Designing a minibinder against a Bdellovibrio STAS/SEC14 domain-containing protein

The target is a STAS/SEC14 domain-containing protein from Bdellovibrio: MKDDNKLIRKKEFAMLKVTAEHPEFKYIEILVDGDISKDSVVPLLNLIQKRIDDWGEVSVLEEVRDIGKIELAAFWKDLRFGIKNLKKIPKAAIVTDIHWVKNVSNFFDPIVGTDIEVFTRKELDQARAWLAEKEPDEATINKTSGLRNP

The starting minibinder: DEELDEAIAELAKRVREFAKDEETLDIGLTAFIIAAIAAHHGVSPKRIIDTFQEFFDEVRAAPPEEVDEAMDAFVAKMEELIEEEEEEEEEQ

Backbone model:
Amino acid sequence: MKDDNKLIRKKEFAMLKVTAEHPEFKYIEILVDGDISKDSVVPLLNLIQKRIDDWGEVSVLEEVRDIGKIELAAFWKDLRFGIKNLKKIPKAAIVTDIHWVKNVSNFFDPIVGTDIEVFTRKELDQARAWLAEKEPDEATINKTSGLRNP
Amino acid sequence: DEELDEAIAELAKRVREFAKDEETLDIGLTAFIIAAIAAHHGVSPKRIIDTFQEFFDEVRAAPPEEVDEAMDAFVAKMEELIEEEEEEEEEQ
Repeated sequence: MKDDNKLIRKKEFAMLKVTAEHPEFKYIEILVDGDISKDSVVPLLNLIQKRIDDWGEVSVLEEVRDIGKIELAAFWKDLRFGIKNLKKIPKAAIVTDIHWVKNVSNFFDPIVGTDIEVFTRKELDQARAWLAEKEPDEATINKTSGLRNP
Repeated sequence: DEELDEAIAELAKRVREFAKDEETLDIGLTAFIIAAIAAHHGVSPKRIIDTFQEFFDEVRAAPPEEVDEAMDAFVAKMEELIEEEEEEEEEQ
């Protein structure tokens, strides 16, 4: 039994990790809080690929609290591979109060095939609701209506 | 803060000008993320934009098999700039 309360006691040392999975809605929750290394990025990319294989697609909730040092030379090829895989990620909820992360995410949205929506950290539950559309009518999309019109 | 927003917008513009197909788009977006990280760590917008554009010019001039080498050099330069900013902050 993995204790839900214990999922985050290691996060003060692990700075990029999956904190929850929601198979019924085909999305995972990812936390970014500190330094980012190849040792954390590669397993995340592997899990994303595995869930694409298992579920046919995977959406993500990425909560960005803090971004520390990043080992760019060690993993830029993995980063590029991750960018190519954005085509297999239908929705990405970016939950952050960091302004430049919002700006970068908004730039990606019209360019990649992923429907990217940015939420403040106080709006975490709204981000979850957006990803967990179980019986969408017109997607009673009161929260983000009209923005994804193809 | 305003300066950072303007830098992100300028980088975005340069990605749009650079990306002519799926391959150059993937390269451009990768470089964009790297540049945004450098900006987050305090590298000045001018240095970032200049380095970013030099990278794009190099990739456009390079044969396809040399693109990874160009990216290695770009990443190494950005890491160098980040380290220089960290050293300057410690001395202030």

All structures here are computer models, and every binding outcome is a prediction drawn from them rather than a measurement.

The first trial changes binder Asp72 to Gln, and predicted affinity is about the same. Gln still rests against target Trp76 but loses Asp's hydrogen bond to it, which suggests that bond is dispensable. The starting design remains the baseline.

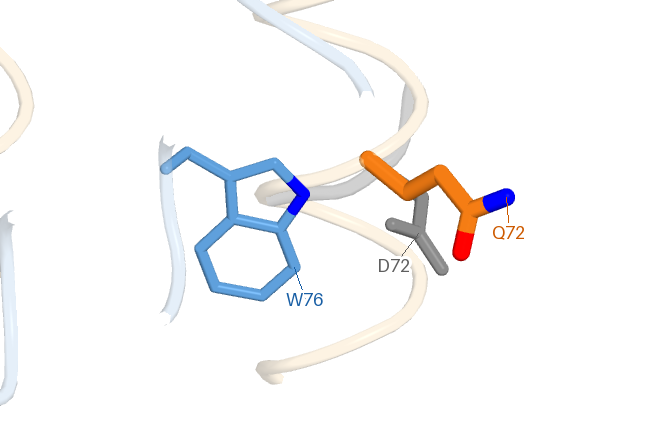
Asp72 to Gln beside target Trp76, with the old side chain gray, the new one orange and target residues blue. These views use one predicted model apiece and draw its polar contacts as dashes; the text goes by what most predictions agree on, which may be fewer bonds.

Trial 2 combines Ala12 to Pro, Ile34 to Val, Ile37 to Lys and Glu86 to Gln, and is predicted to bind far worse. Lys37 hydrogen-bonds to the target's Ile70 backbone but brings charge beside nonpolar Ile70 and Leu72. Pro12 may distort the binder's first helix, and Gln86 loses a salt bridge to target Lys69. Their separate effects are unknown.

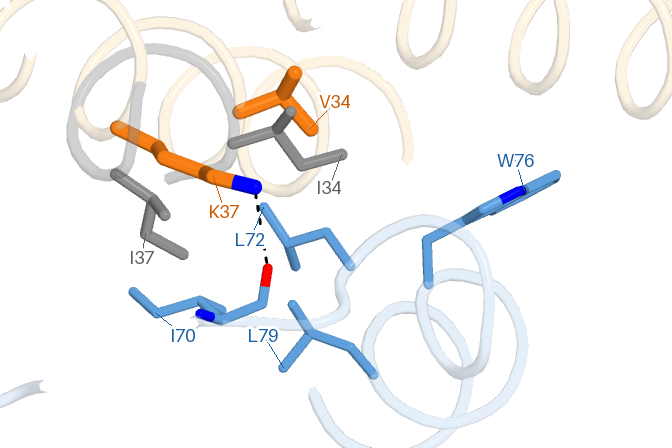
Ile37 to Lys and Ile34 to Val, with target Ile70, Leu72, Trp76 and Leu79.

Next come Asp5 to Glu, Glu22 to Asp, Leu29 to Asp and Ala36 to Asp, together strongly disfavored by the calculation. No reliable bound arrangement emerges. Leu29 originally touches target Ile83 and Phe108, and Ala36 touches target Trp100, so burying carboxylates there is a plausible cause.

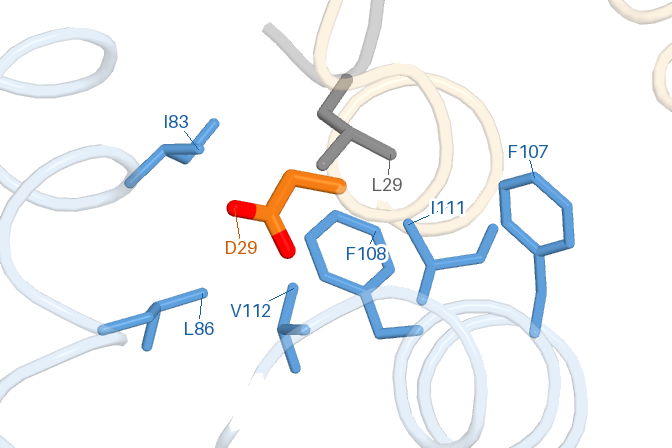
Leu29 to Asp, overlaid on the earlier design's pose, near target Ile83, Phe107 and Phe108.

In trial 4, Phe32 to Trp is expected to reduce affinity. Both rings contact target Val104, Phe107 and Phe108, but with Trp, binder Val15 loses touch with Phe107. The larger ring may crowd an already filled site.

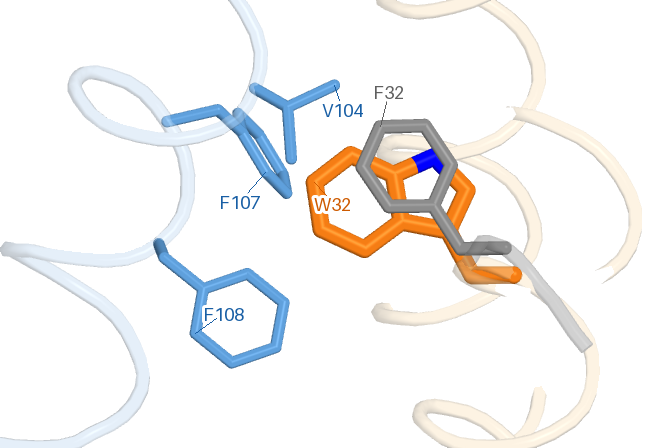
Phe32 to Trp against target Val104, Phe107 and Phe108.

With Glu79 to Trp, predicted affinity is lower. Glu lies against target Leu72 and Ala73 and hydrogen-bonds to the Ala73 backbone. Trp gives up that bond and sits on Glu71 and Leu72 instead. Contacts shift elsewhere too, suggesting that its bulk disturbs the fit.

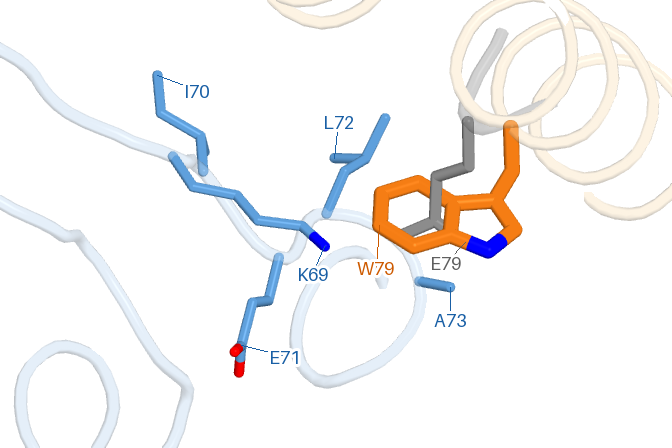
Glu79 to Trp beside target residues Lys69 through Ala73.

Trial 6, Leu29 to Lys, is inferior by the score. Lys keeps the contacts with target Ile83 and Phe108 and also reaches Ile111 and Val112. These are all nonpolar, so the extra reach probably cannot repay the cost of stripping water from a charge.

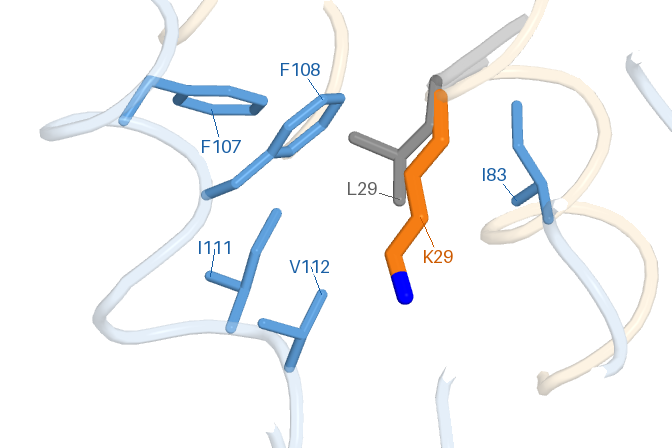
Leu29 to Lys among target Ile83, Phe107, Phe108, Ile111 and Val112.

Changing Glu86 to Ile leaves predicted affinity essentially level. The salt bridge to target Lys69 disappears, and Ile finds no lasting partner, so this ion pair seems to contribute little. The baseline is still the starting design.

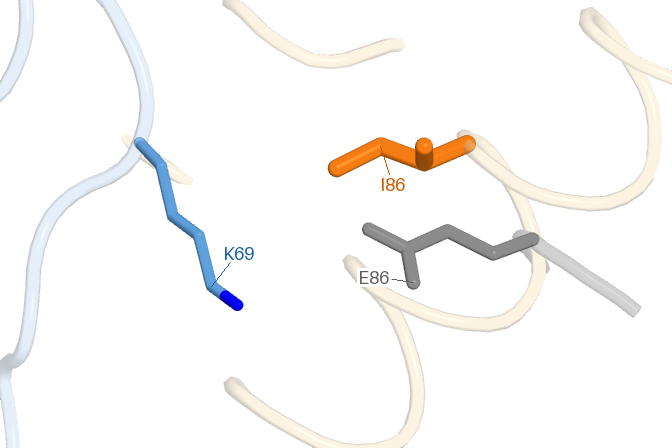
Glu86 to Ile near target Lys69.

In trial 8, Asp26 to Glu is expected to enhance affinity. Glu preserves the contact with target Lys84 and adds a salt bridge to Arg80, probably because the extra methylene brings its carboxylate within reach. This design becomes the baseline.

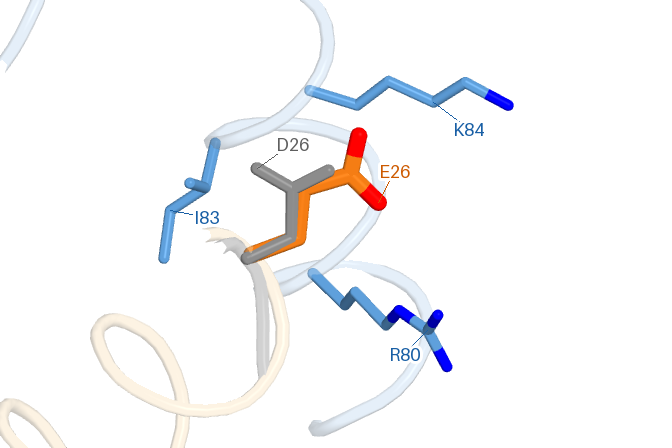
Asp26 to Glu with target Arg80, Ile83 and Lys84.

Glu79 to Asp comes next, and the calculation shows no real preference. The shorter side chain still touches target Leu72 but loses the baseline's hydrogen bonds to the Leu72 and Ala73 backbone, so these appear nonessential here. Glu79 stays.

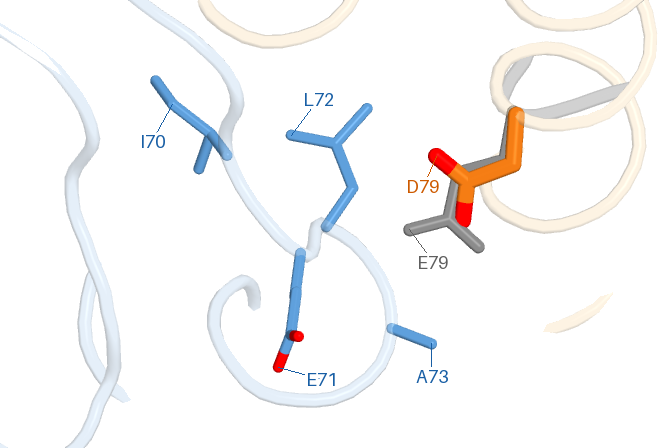
Glu79 to Asp beside target Ile70, Glu71, Leu72 and Ala73.

Trial 10 makes Arg16 to Gly, Ile27 to Asn, Asp68 to Gly and Ile82 to Arg, and predicted affinity is much lower. Gly16 abandons target Phe107, while Gly68 gives up contact with target Trp76 and salt bridges to Lys77 and Arg80. Asn27 hydrogen-bonds to Arg80, but binder Glu26 loses its bridge there. Glycines may also weaken the helices, though no single cause is isolated.

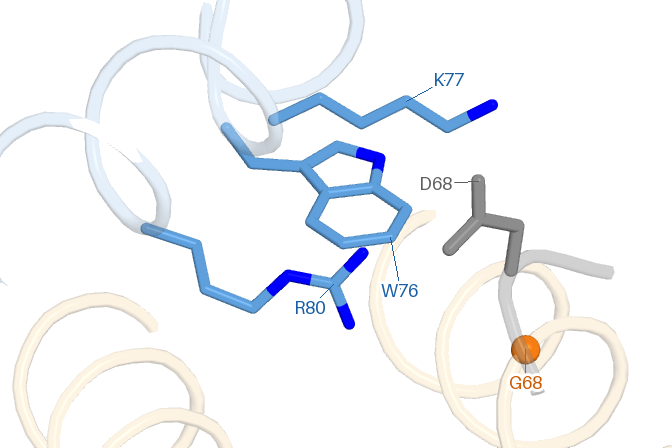
Asp68 to Gly near target Trp76, Lys77 and Arg80.

Trial 11 brings together Ile33 to Val, Val75 to Ala, Ala76 to Arg and Glu79 to Asp, and is predicted to bind far better. Val33 retains target Leu79 and Phe108, Ala75 retains target Leu72, Ala73 and Trp76, and Arg76 only grazes Ala73. This time Asp79 hydrogen-bonds to the Leu72 and Ala73 backbone and also touches target Glu71. Smaller side chains may let the binder settle closer, but Asp79 alone was neutral and the credit cannot be divided. All four mutations enter the baseline.

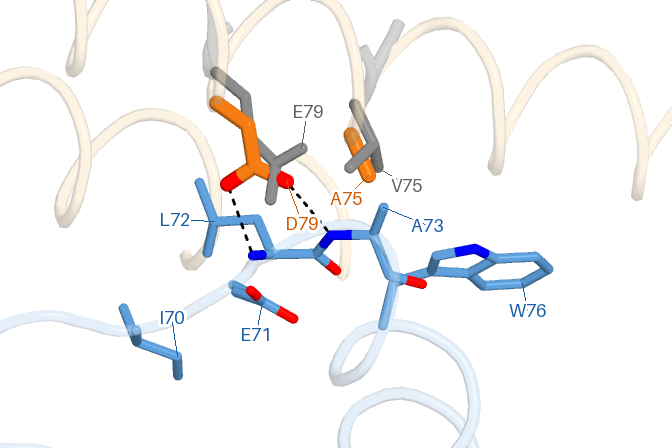
Glu79 to Asp and Val75 to Ala, with target Ile70 through Ala73 and Trp76.

Leu25 to Asp is then strongly disfavored by the calculation. Either residue contacts target Ile111, so the likely problem is chemical: a carboxylate now faces a hydrocarbon that cannot compensate its charge.

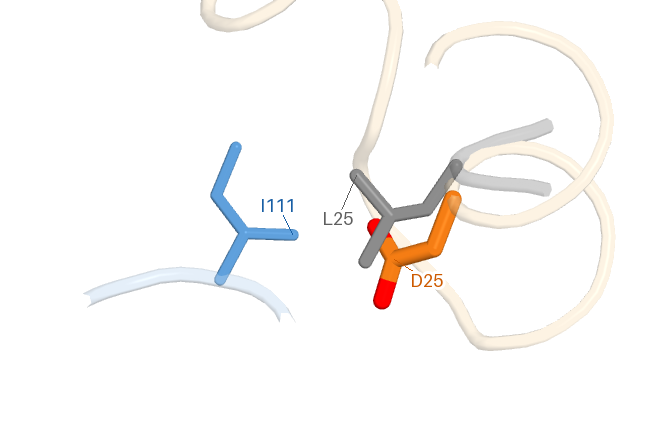
Leu25 to Asp against target Ile111.

In trial 13, Ala12 to Gln is predicted to bind about as well as the baseline. Gln still touches target Phe107, although binder Ile8 loses target Val104. The site seems to have room for a longer neutral residue. Ala12 is kept.

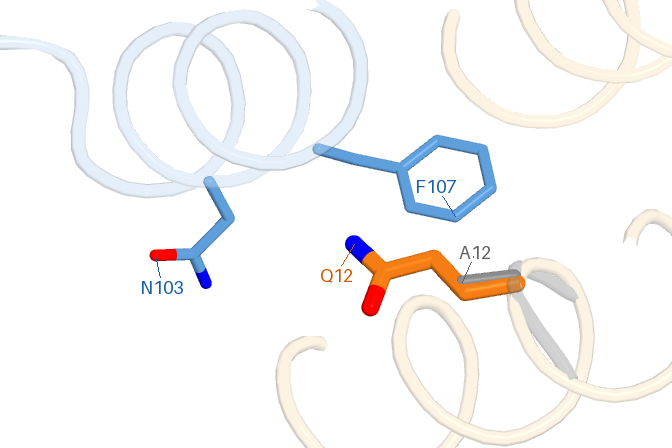
Ala12 to Gln near target Asn103 and Phe107.

Trial 14 combines Glu26 to Met, Leu29 to Asn, Met71 to Tyr and Arg76 to Met, and is inferior by the score. Met26 touches target Arg80 but cannot form the salt bridge. Polar Asn29 stays against target Ile83 and Phe108 while losing Phe107. Either could outweigh Tyr71's added contact with Arg80.

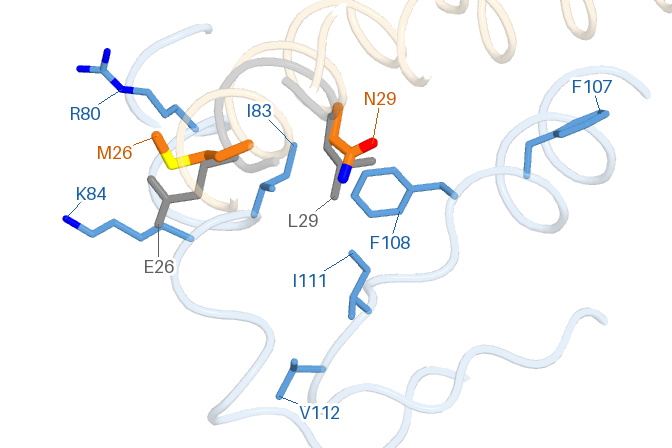
Leu29 to Asn and Glu26 to Met, with target residues including Arg80, Ile83, Lys84 and Phe108.

Ile8 to Tyr, Ile37 to Leu, His40 to Ile and Arg76 to Trp are together expected to reduce affinity sharply. Tyr8 and Leu37 keep their partners, and the new Trp rests on target Ala73. Ile40 still touches target Trp100 but loses histidine's hydrogen bonds to it and to the target's Ile67 backbone. That is a plausible cause, though untested alone.

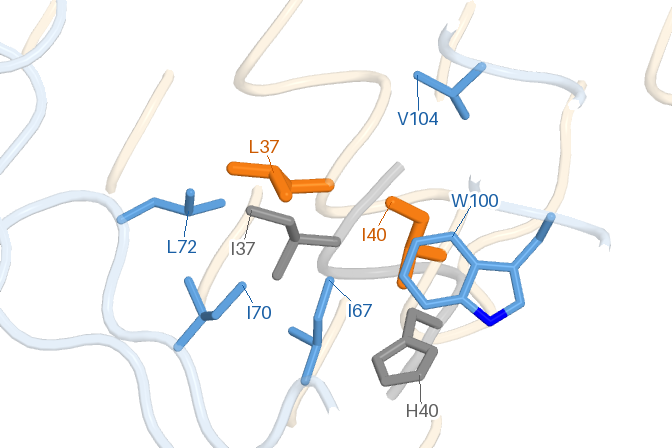
His40 to Ile and Ile37 to Leu, with target Ile67, Ile70, Leu72, Trp100 and Val104.

Trial 16 makes Glu22 to Phe, Asp68 to Leu, Arg76 to Asp and Asp79 to Ser, and predicted affinity is far lower. Phe22 and Leu68 forfeit salt bridges to target Lys87 and Arg80, respectively. Ser79 only brushes target Leu72, without the backbone hydrogen bonds. These polar losses may add up.

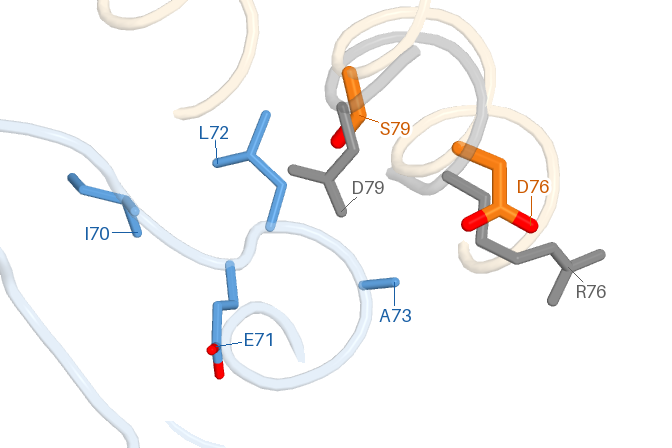
Asp79 to Ser and Arg76 to Asp beside target Ile70 through Ala73.

The best design overall comes from trial 11 and is predicted to bind far better than the start, with a confidently modeled interface. It carries Asp26 to Glu, Ile33 to Val, Val75 to Ala, Ala76 to Arg and Glu79 to Asp.

Its sequence is: DEELDEAIAELAKRVREFAKDEETLEIGLTAFVIAAIAAHHGVSPKRIIDTFQEFFDEVRAAPPEEVDEAMDAFARKMDELIEEEEEEEEEQ

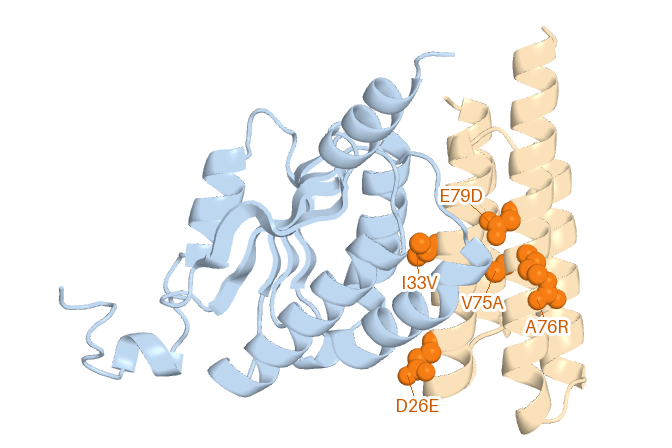
The final complex, with the target pale blue, the binder pale orange and side chains that differ from the start as orange spheres.

For this target, the predictions favor a nonpolar center built on the binder's second helix. Leu25, Leu29, Phe32, Val33, Ala36 and Ile37 cover target Ile70, Leu72, Leu79, Ile83, Trp100, Val104, Phe107, Phe108 and Ile111. Charge is disfavored at binder positions 25 and 29, as is Trp at 32 or 79.

Around that center, the predictions favor Glu26 reaching target Arg80. With evidence only from combined mutations, they also support acidic residues at binder 22 and 68 facing target Lys87 and Arg80, hydrogen bonding from His40, and compact Val33 and Ala75 alongside Asp79 at the target's Leu72 and Ala73 backbone. Binder positions 12, 72 and 86 look more tolerant, though proline and glycine in the helices are best avoided.